# Pairing a minibinder with a strand of LexA

The surface covered here belongs to the LexA repressor of Shewanella denitrificans. It centres on a largely nonpolar β-strand, bordered by a short helix, neighbouring strands and several loops. All structures and binding changes below are predicted by a computational model, not measured.

Target sequence: MRPLTPRQTEILELIKRNIADTGMPPTRAEIATRLGFKSANAAEEHLKALAKKGCIEIMPGTSRGIRLTQEDAEVELGLPLIGQVAAGEPILAQEHVEQYFQVDPHMFKPAANFLLRVRGDSMKNIGILEGDLLAVHKMQEAKNGQVVVARVEDDVTVKRFEKKGNVIYLHAENEDYAPIKVDLTCQSLTIEGLAVGVIRNGAWL

Starting minibinder: RESVSQEQDGNSIRVRYRYDEFTISFFFQDIDDFEDGEERVHDVRLPLGRDGEYVYLEIEFTIRRRR

Modelled complex:
């Protein structure tokens, strides 16, 4: 892993996010505005450092000429595998990351933000099996019928979401399991994300 | 041995690609904006291997909403 300064990491993350969200890289002025640089020129010095480190390419003659290198995206942006999640902490807190997998998040739609290892077989009827890596797009709201990662009283689970008024039912895709009922008037539930795929037996990644 | 399957489940489509023991599945869980019969192509490129050498697996499939 190439060492980046915290500021360079912020810039690289912004570039990646902008491309993912809009299909285009940000301009130097947009970077300066978003990250609080005094000018586009101040941002340019950091961009040159990123290019020197091989994280980006800068194409002359265009305001949107910043490009990610193929190899840097594969090395720098692997998906974090989230292990044990501490009570009350965000799921993506750094201390929860067990390792990174070199997986292009954009091969999933919407793009994946993290991976979870599947424990148990409650979702086996839709092909989510024990030991799979579940790819998850970070999301805070769900539509009925979506398979989501939810946190109920600090327990993280994968289920099919259904909301009826103030009650949420988290359905298994396995006839051996009853739905988890969450009454929002007296219990807490957080949607951590949308399931966007699984990877099985991809140890070489 | 290579196989591809697609299933529609309400407002979701699942595509499973299998090659020997390797499986990757894609869940498209918001197809409300698909028109009936609309097709969308999905391309992925997956590096297989490490040690500075990559063999790339390219997977292309068409997602099709059914009535």
């Amino acid at each position: 892993m190439r060492p980046l300064t915290p500021r360079q990491t912020e810039i690289l993350e912004l570039i990646k996010r902008n491309i993912a969200d809009t299909g285009m890289p940000p301009t130097r002025a947009e970077i300066a505005t978003r990250l609080g640089f005094k000018s586009a020129n101040a941002a340019e010095e950091h961009l040159k450092a990123l290019a020197k480190k091989g994280c980006i390419e800068i194409m002359p003659g265009t305001s949107r000429g910043i490009r990610l290198t193929q190899e840097d995206a594969e090395v720098e942006l692997g998906l974090p595998l989230i292990g044990q999640v501490a009570a009350g902490e965000p799921i993506l807190a750094q201390e929860h990351v067990e390792q990174y997998f070199q997986v292009d998040p954009h091969m999933f739609k919407p793009a994946a933000n993290f991976l979870l290892r599947v424990r148990g077989d409650s979702m086996k009827n839709i092909g989510i099996l024990e030991g799979d890596l579940l790819a998850v797009h970070k999301m805070q709201e769900a539509k009925n019928g979506q398979v989501v990662v939810a946190r109920v009283e600090d327990d993280v689970t994968v289920k099919r979401f259904e909301k009826k008024g103030n009650v949420i039912y988290l359905h298994a895709e396995n006839e051996d399991y009853a739905p988890i009922k969450v009454d929002l008037t007296c219990q807490s539930l957080t949607i951590e994300g949308l399931a966007v795929g699984v990877i099985r037996n991809g140890a070489w990644l | 041995r290579e196989s591809v399957s697609q299933e529609q489940d309400g407002n979701s489509i699942r595509v499973r690609y299998r090659y020997d023991e390797f499986t990757i599945s894609f869940f498209f869980q918001d197809i409300d904006d698909f028109e009936d019969g609309e097709e969308r192509v999905h391309d992925v490129r997956l590096p297989l291997g490490r040690d500075g050498e990559y063999v790339y697996l390219e997977i292309e499939f068409t997602i099709r909403r059914r009535r």

Residues numbered above 100 are the target's; lower numbers are the binder's unless stated otherwise. Binder strand 3 pairs with the target strand through backbone hydrogen bonds from T23 to R200, S25 to V198 and F27 to V196. Each design modifies the current lead, initially this starting sequence, and is compared with it.

## The paired strand and its flanking loops

The first design combines S25T, F28D and H42T. S25 pairs with V198, F28 and H42 lean on K109, and H42 also hydrogen-bonds to the M107 backbone. With these substitutions, affinity for the target will probably decrease sharply. T25 keeps the pairing and T42 reaches D104 and M107, but D28 has no stable partner and the binder shifts. Removing both rings beside K109 may loosen this flank.

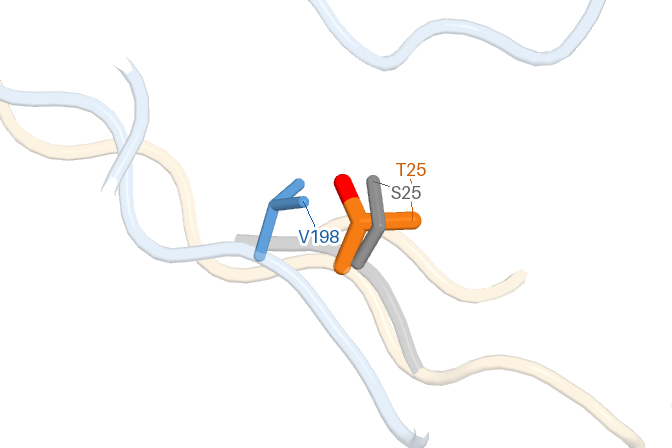
S25T beside target V198, with the old side chain gray, the new one orange and the target blue. Here and below, any dashes link polar atoms that lie close in one sampled model; some don't hold up in repeat predictions, and the text doesn't count them.

Next come R14M, D30E and R50F. R14 rests against I126 near the like-charged R160, D30 forms a salt bridge with K143, and R50 grazes W204. Should the binder carry these substitutions, its predicted affinity holds about steady, and they are not kept. M14 retains I126, E30 trades K143 for L194, and F50 meets target R17. Relief of charge repulsion may offset the lost salt bridge.

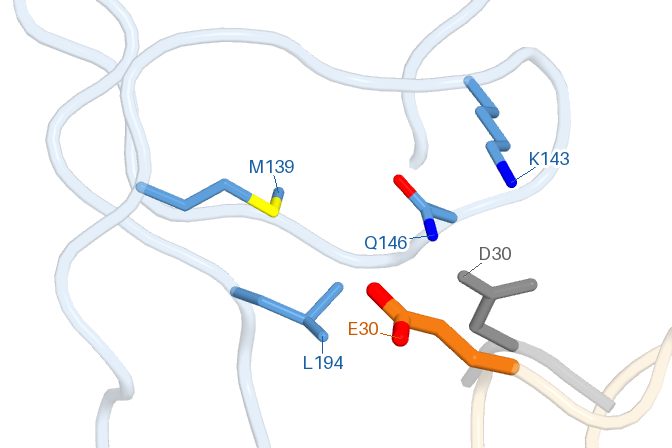
D30E among target M139, K143, Q146 and L194.

E21N alters a loop residue that touches N201 and makes a backbone hydrogen bond to it. In this binder, the substitution does not appreciably alter modelled binding, so the starting sequence stays. N21 makes the same contacts, suggesting that the negative charge contributes little.

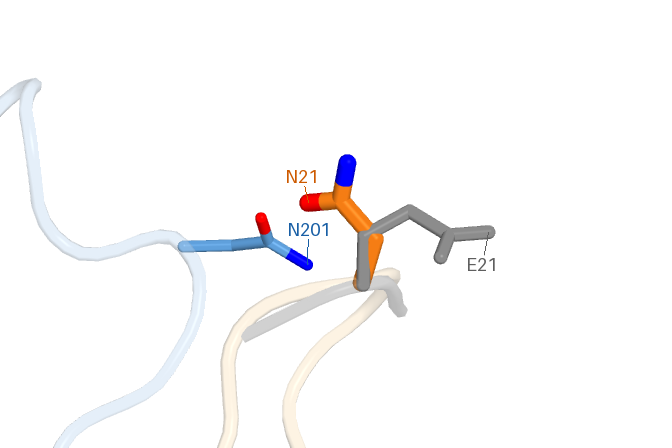
E21N beside target N201.

E21N returns with F22L and S25Y. E21 meets N201, F22 lies against G202 and W204, and S25 offers V198 only its backbone. In the event of these substitutions, affinity will probably increase, and this becomes the current lead. N21 still bonds to N201, and L22 retains W204. Y25 preserves the pairing while laying its side chain against G127 and V198. Covering surface that serine cannot reach is a plausible source of the gain, although S25Y is not tested alone.

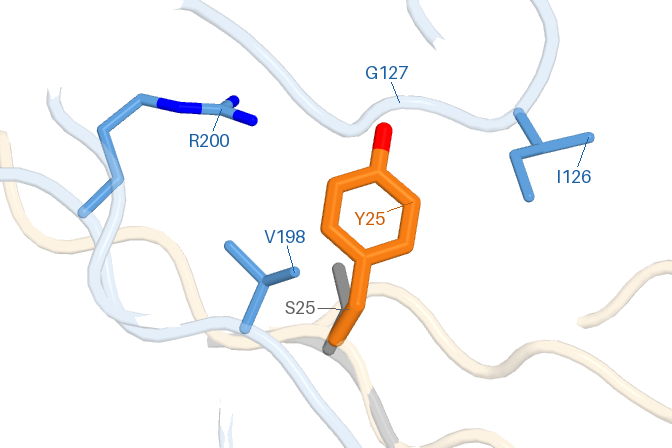
S25Y with target I126, G127, V198 and R200.

## The patch around M107 and W204

The next design introduces T23I, D36P and L46F. T23 pairs with and rests against R200, D36 has no stable target contact, and L46, on strand 4, touches M107 and L205. Should the binder carry this set, its affinity is expected to rise, and all three enter the current lead. I23 keeps the backbone bond, P36 has no partner, and F46 spans M107, I199 and W204. The larger ring may fill this hydrophobic patch better than leucine, though I23 could also help by favoring strand geometry.

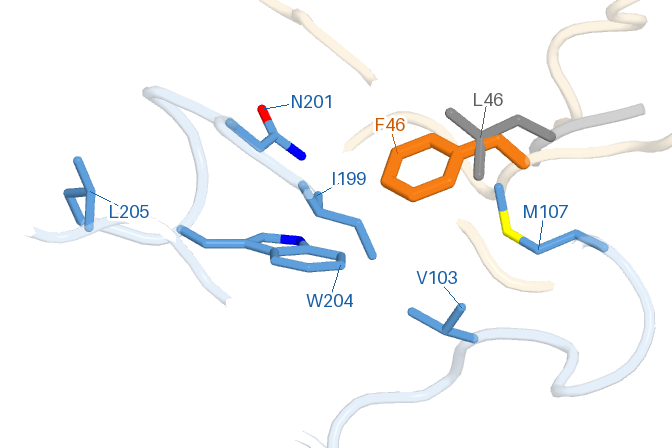
L46F among target V103, M107, I199, W204 and L205.

Now consider L22Q, V44I and P47N. L22 touches N201, while on strand 4 V44 meets M107 and P47 brushes Q102. In this binder, the combination reduces predicted binding. Q22 hydrogen-bonds to W204, I44 stays on M107, and N47 meets target E13. However, Y25 loses G127 and F46 loses I199, so the new contacts may come at the expense of more useful packing.

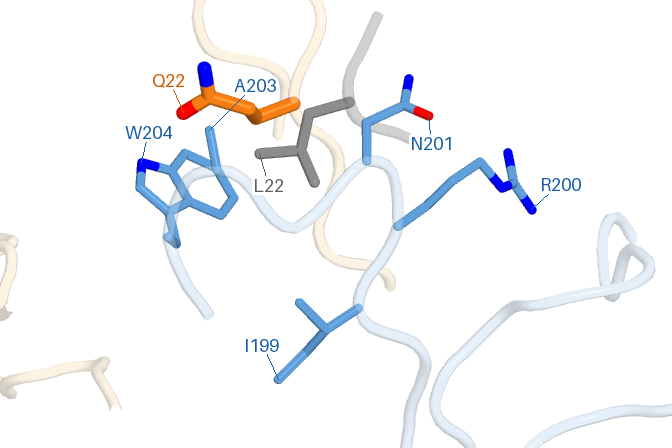
L22Q with target I199, N201, A203 and W204.

P36D restores the original residue at a loop position with no lasting target contact. With this reversal, affinity will probably stay put, and the current lead keeps P36. D36 likewise has no partner, although D32 gains a salt bridge with K143. The earlier gain therefore probably comes from T23I, L46F or both.

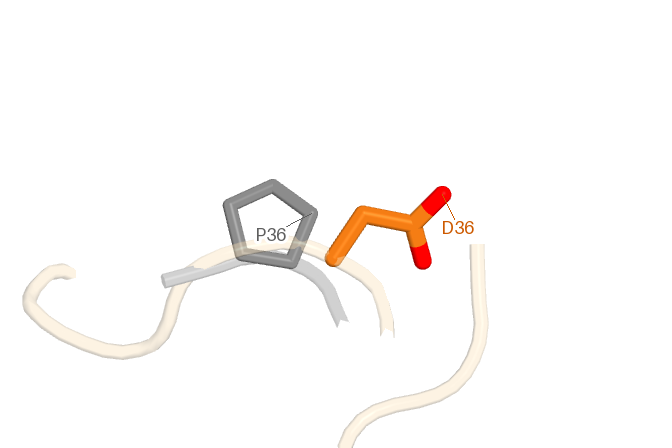
P36D, with no target residue near enough to draw.

## Along strand 3 and its neighbours

L22Q now accompanies F27I and E53H. L22 touches N201, and loop residue E53 has no stable partner. F27 lies across I128 and the stretch from A195 to V198. Should the binder carry these substitutions, its computed affinity falls. Q22 again bonds to W204, and H53 skims target D21. I27 keeps the backbone pairing but covers only V196 and G197, suggesting that a branched aliphatic group cannot replace the broad ring. Q22 may share the cost.

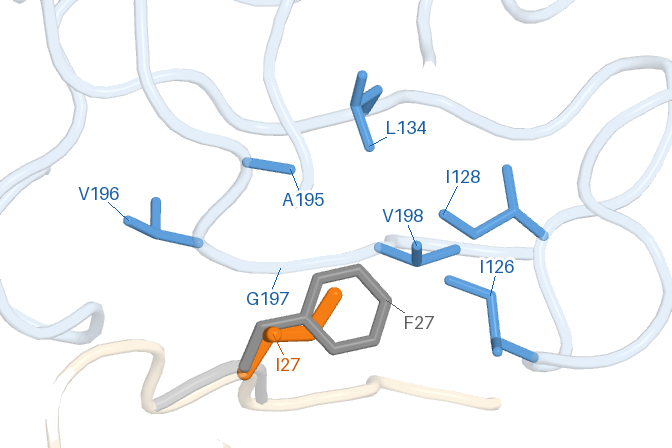
F27I with target I128, L134 and A195 through V198.

Another design combines L22Y, Q29F and F46N. L22 meets N201, and F46 occupies the hydrophobic patch. Q29, just beyond strand 3, nestles among Q146, V147 and L194 and hydrogen-bonds to the backbones of V147 and A195. In this binder, the set greatly reduces predicted binding. No reliable placement emerges, so new contacts cannot be assigned. Removing hydrogen-bonding groups at 29 while making 46 polar plausibly mismatches both sites.

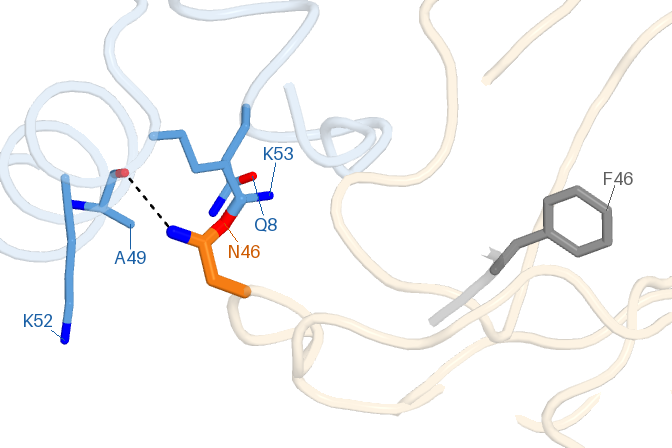
F46N near target Q8, A49, K52 and K53, with the old binder overlaid on the new pose.

R14Y, N21H and F27T come next. R14 touches I126, N21 lightly brushes R200 through G202, and F27 covers I128 and the target strand. In the event of these changes, affinity will probably decrease. Y14 hydrogen-bonds to R160, and H21 bonds to N201, G202 and A203. T27 meets only V196, and the salt bridge from D9 to R160 disappears. Added polar bonds at the rim apparently fail to repay lost nonpolar coverage in the middle.

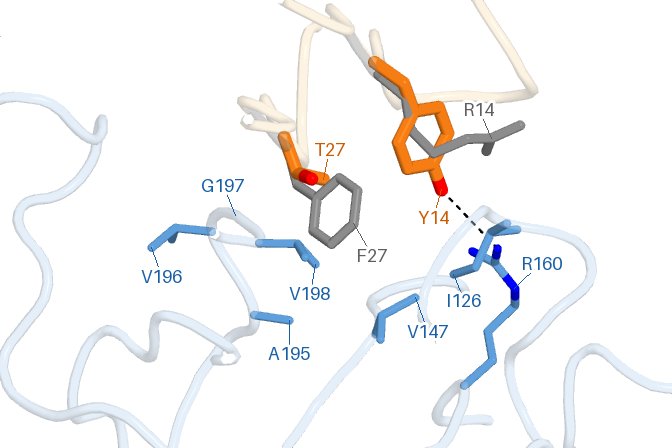
F27T and R14Y with target I126, R160 and A195 through V198.

Consider N21Q, Y25L and E53N. N21 makes only glancing contacts, E53 has no steady ones, and Y25 lies against G127 and V198. Should the binder carry this trio, its affinity is predicted to fall steeply. The modelled arrangement is too uncertain to interpret. Loss of the tyrosine is the likeliest cause, because it is the most engaged of the replaced residues.

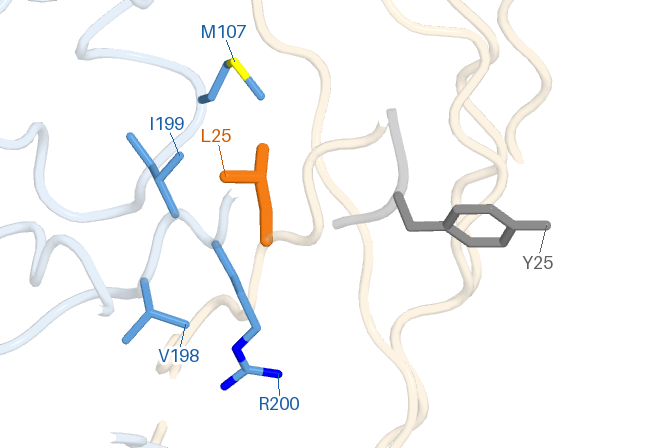
Y25L near target M107, V198, I199 and R200, with the old binder overlaid on the new pose.

R14T, L22F and G49I replace, respectively, a neighbour of I126, a neighbour of N201 and a loop glycine without a stable partner. In this binder, they slightly reduce modelled binding. F22 reaches I199, G202 and W204, while I49 pairs with the W204 backbone and touches L205. T14 leaves I126, and D9 loses R160. These mixed changes do not clearly explain the small decline.

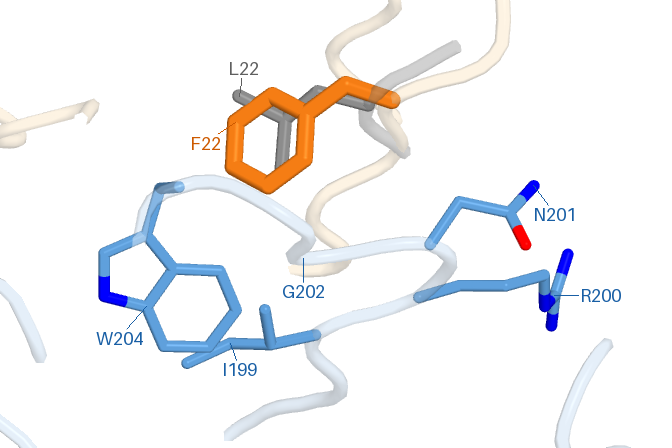
L22F with target I199, N201, G202 and W204.

The next set is Y25I, Q29M and F46L. Y25 covers G127 and V198, Q29 bonds to V147 and A195, and F46 spans M107, I199 and W204. With these substitutions, affinity will probably decrease greatly. I25 retains G127 but only the backbone bond to V198. M29 touches Q146 and V147 without hydrogen bonds, and L46 meets D104 and M107 but neither I199 nor W204. Hydrophobicity alone seems insufficient, though the loss cannot be apportioned.

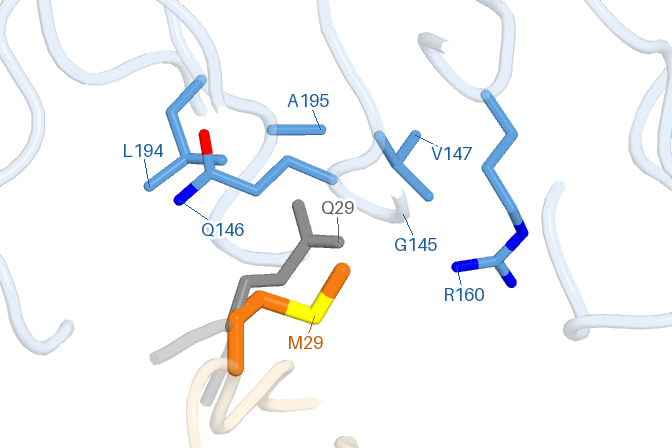
Q29M among target Q146, V147, L194 and A195.

I23Y, F46S and E53Q change the backbone partner of R200, the ring in the hydrophobic patch and an unengaged loop residue. Should the binder carry them, its expected affinity falls sharply. Its position on the target becomes uncertain. Small, polar serine probably cannot cover the patch, in keeping with the other replacements of F46, but the bulkier Y23 may also contribute.

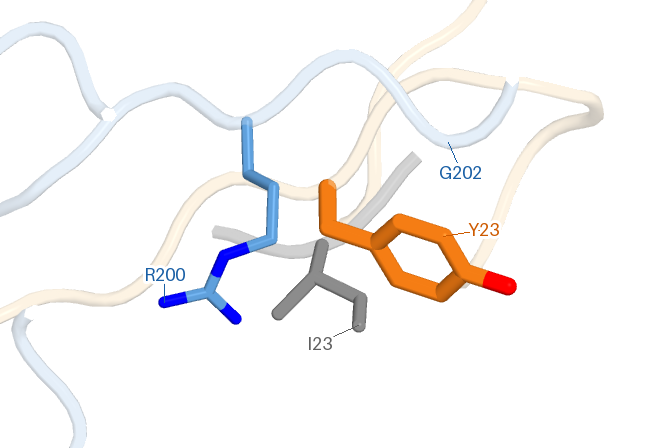
I23Y beside target R200 and G202.

Now take R18E, Y25P and E53R. Of the original residues, only Y25 holds steady contacts, touching G127 and pairing with V198. In this binder, the combination greatly reduces computed binding, and no dependable pose results. Proline is the natural suspect: it removes the aromatic ring, lacks the amide hydrogen used in strand pairing and tends to distort β-strands.

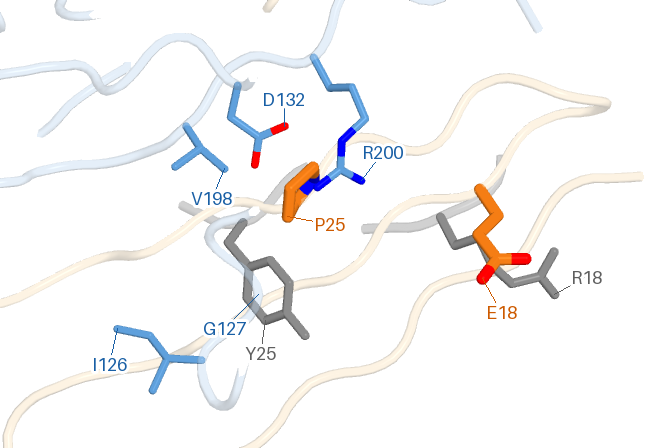
Y25P and R18E with target I126, G127, D132, V198 and R200.

Y25V, Q29L and E53S alter the ring over G127 and V198, the amide bonded to V147 and A195, and the unengaged loop. In the event of these substitutions, affinity will probably decrease. V25 keeps V198 but not G127, L29 touches P110 and L194 without hydrogen bonds, and S53 remains free. D30 also loses K143. Reduced coverage and weaker polar anchoring could both matter.

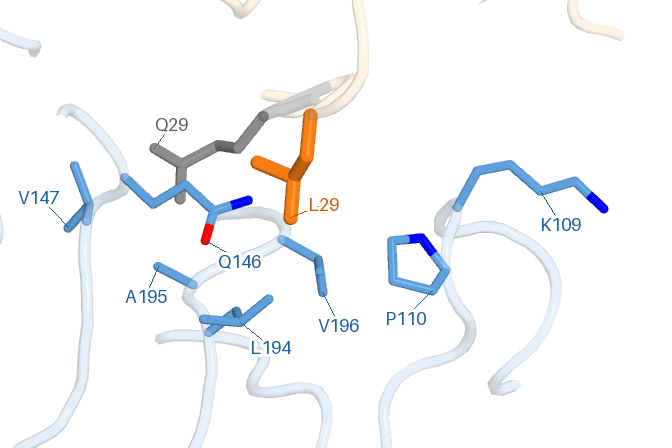
Q29L with target P110, Q146, V147, L194 and A195.

In the design with I23W, H42K and E58M, the outgoing I23 pairs with R200, H42 bonds to the M107 backbone, and E58, on strand 5, has no stable partner. Should the binder carry these changes, its predicted affinity falls. W23 keeps the pairing and leans on R200, K42 forms a salt bridge with D104 and bonds to the H106 backbone, and M58 stays unengaged. Q29 loses its backbone bond to Q146, but the contacts give no clear explanation.

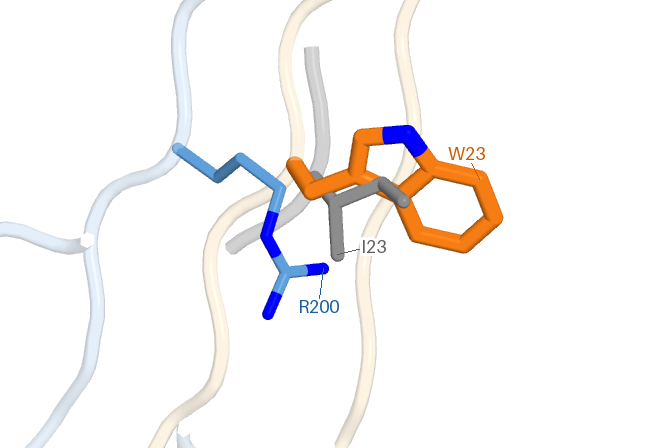
I23W beside target R200.

## Strand 2 and the outer loops

R14T, E53R and R66L replace the arginine beside I126 and R160 and two loop residues without steady contacts. In this binder, they leave predicted binding essentially unaltered and are not kept. None of the new residues engages the target, and D9 loses its salt bridge to R160. That bridge and the I126 contact may be dispensable, or their loss may be balanced by reduced repulsion from R160.

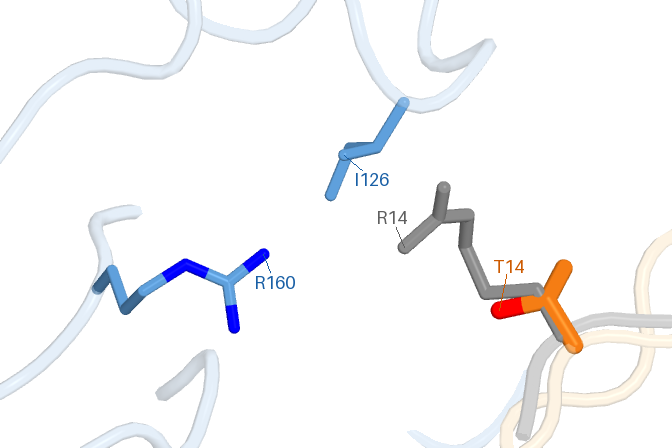
R14T with target I126 and R160.

R18E, on its own, reverses the charge of a strand 2 residue with no stable target contact. With this substitution, affinity will probably increase slightly, and it joins the current lead. E18 has no direct partner either; elsewhere, N11 meets G145 and R16 approaches the like-charged R200. Longer-range attraction is a possible reason, since R18 lies near R200 in the starting complex. The result also argues against R18E causing the loss seen alongside Y25P.

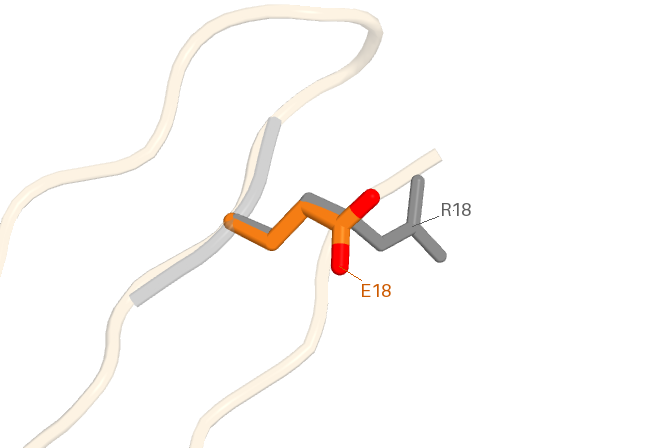
R18E, with the old binder overlaid on the new pose and no target residue near enough to draw.

## The interface as a whole

The best design overall carries R18E, E21N, F22L, T23I, S25Y, D36P and L46F. It is predicted to bind far better than the start, and its interface is modelled with confidence.

Final sequence: RESVSQEQDGNSIRVRYEYDNLIIYFFFQDIDDFEPGEERVHDVRFPLGRDGEYVYLEIEFTIRRRR

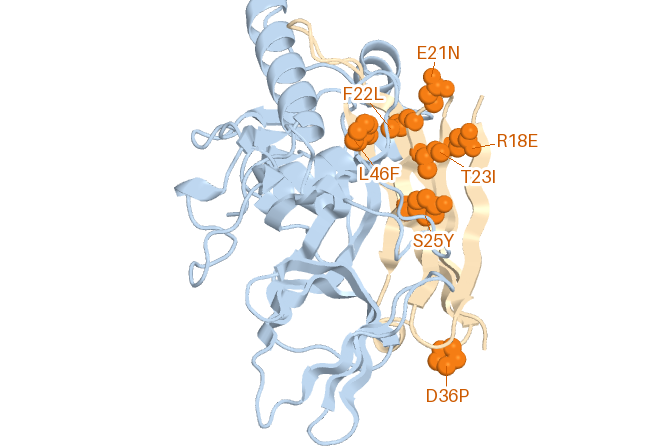
The final complex, with the target pale blue, the binder pale orange and side chains that differ from the start as orange spheres.

The predictions favor an unbroken binder strand whose positions 23, 25 and 27 pair with target R200, V198 and V196. They favor aromatic side chains around that backbone: tyrosine at 25 against G127 and V198, phenylalanine at 27 across I128 and A195 through V198, and phenylalanine at 46 among M107, I199 and W204. Position 29 appears to need a polar amide, with glutamine bonding to the V147 and A195 backbones. F28 against K109 and H42 beside M107 also seem worth preserving, and glutamate at 18 brings a small predicted benefit.

The changes to avoid are proline in the paired strand, smaller aliphatic or polar replacements for those rings, and nonpolar residues at 29. Most of these preferences are inferred from grouped substitutions. Positions 36, 53 and 66 look tolerant, while extra contacts at the rim do not raise predicted affinity when central packing is lost.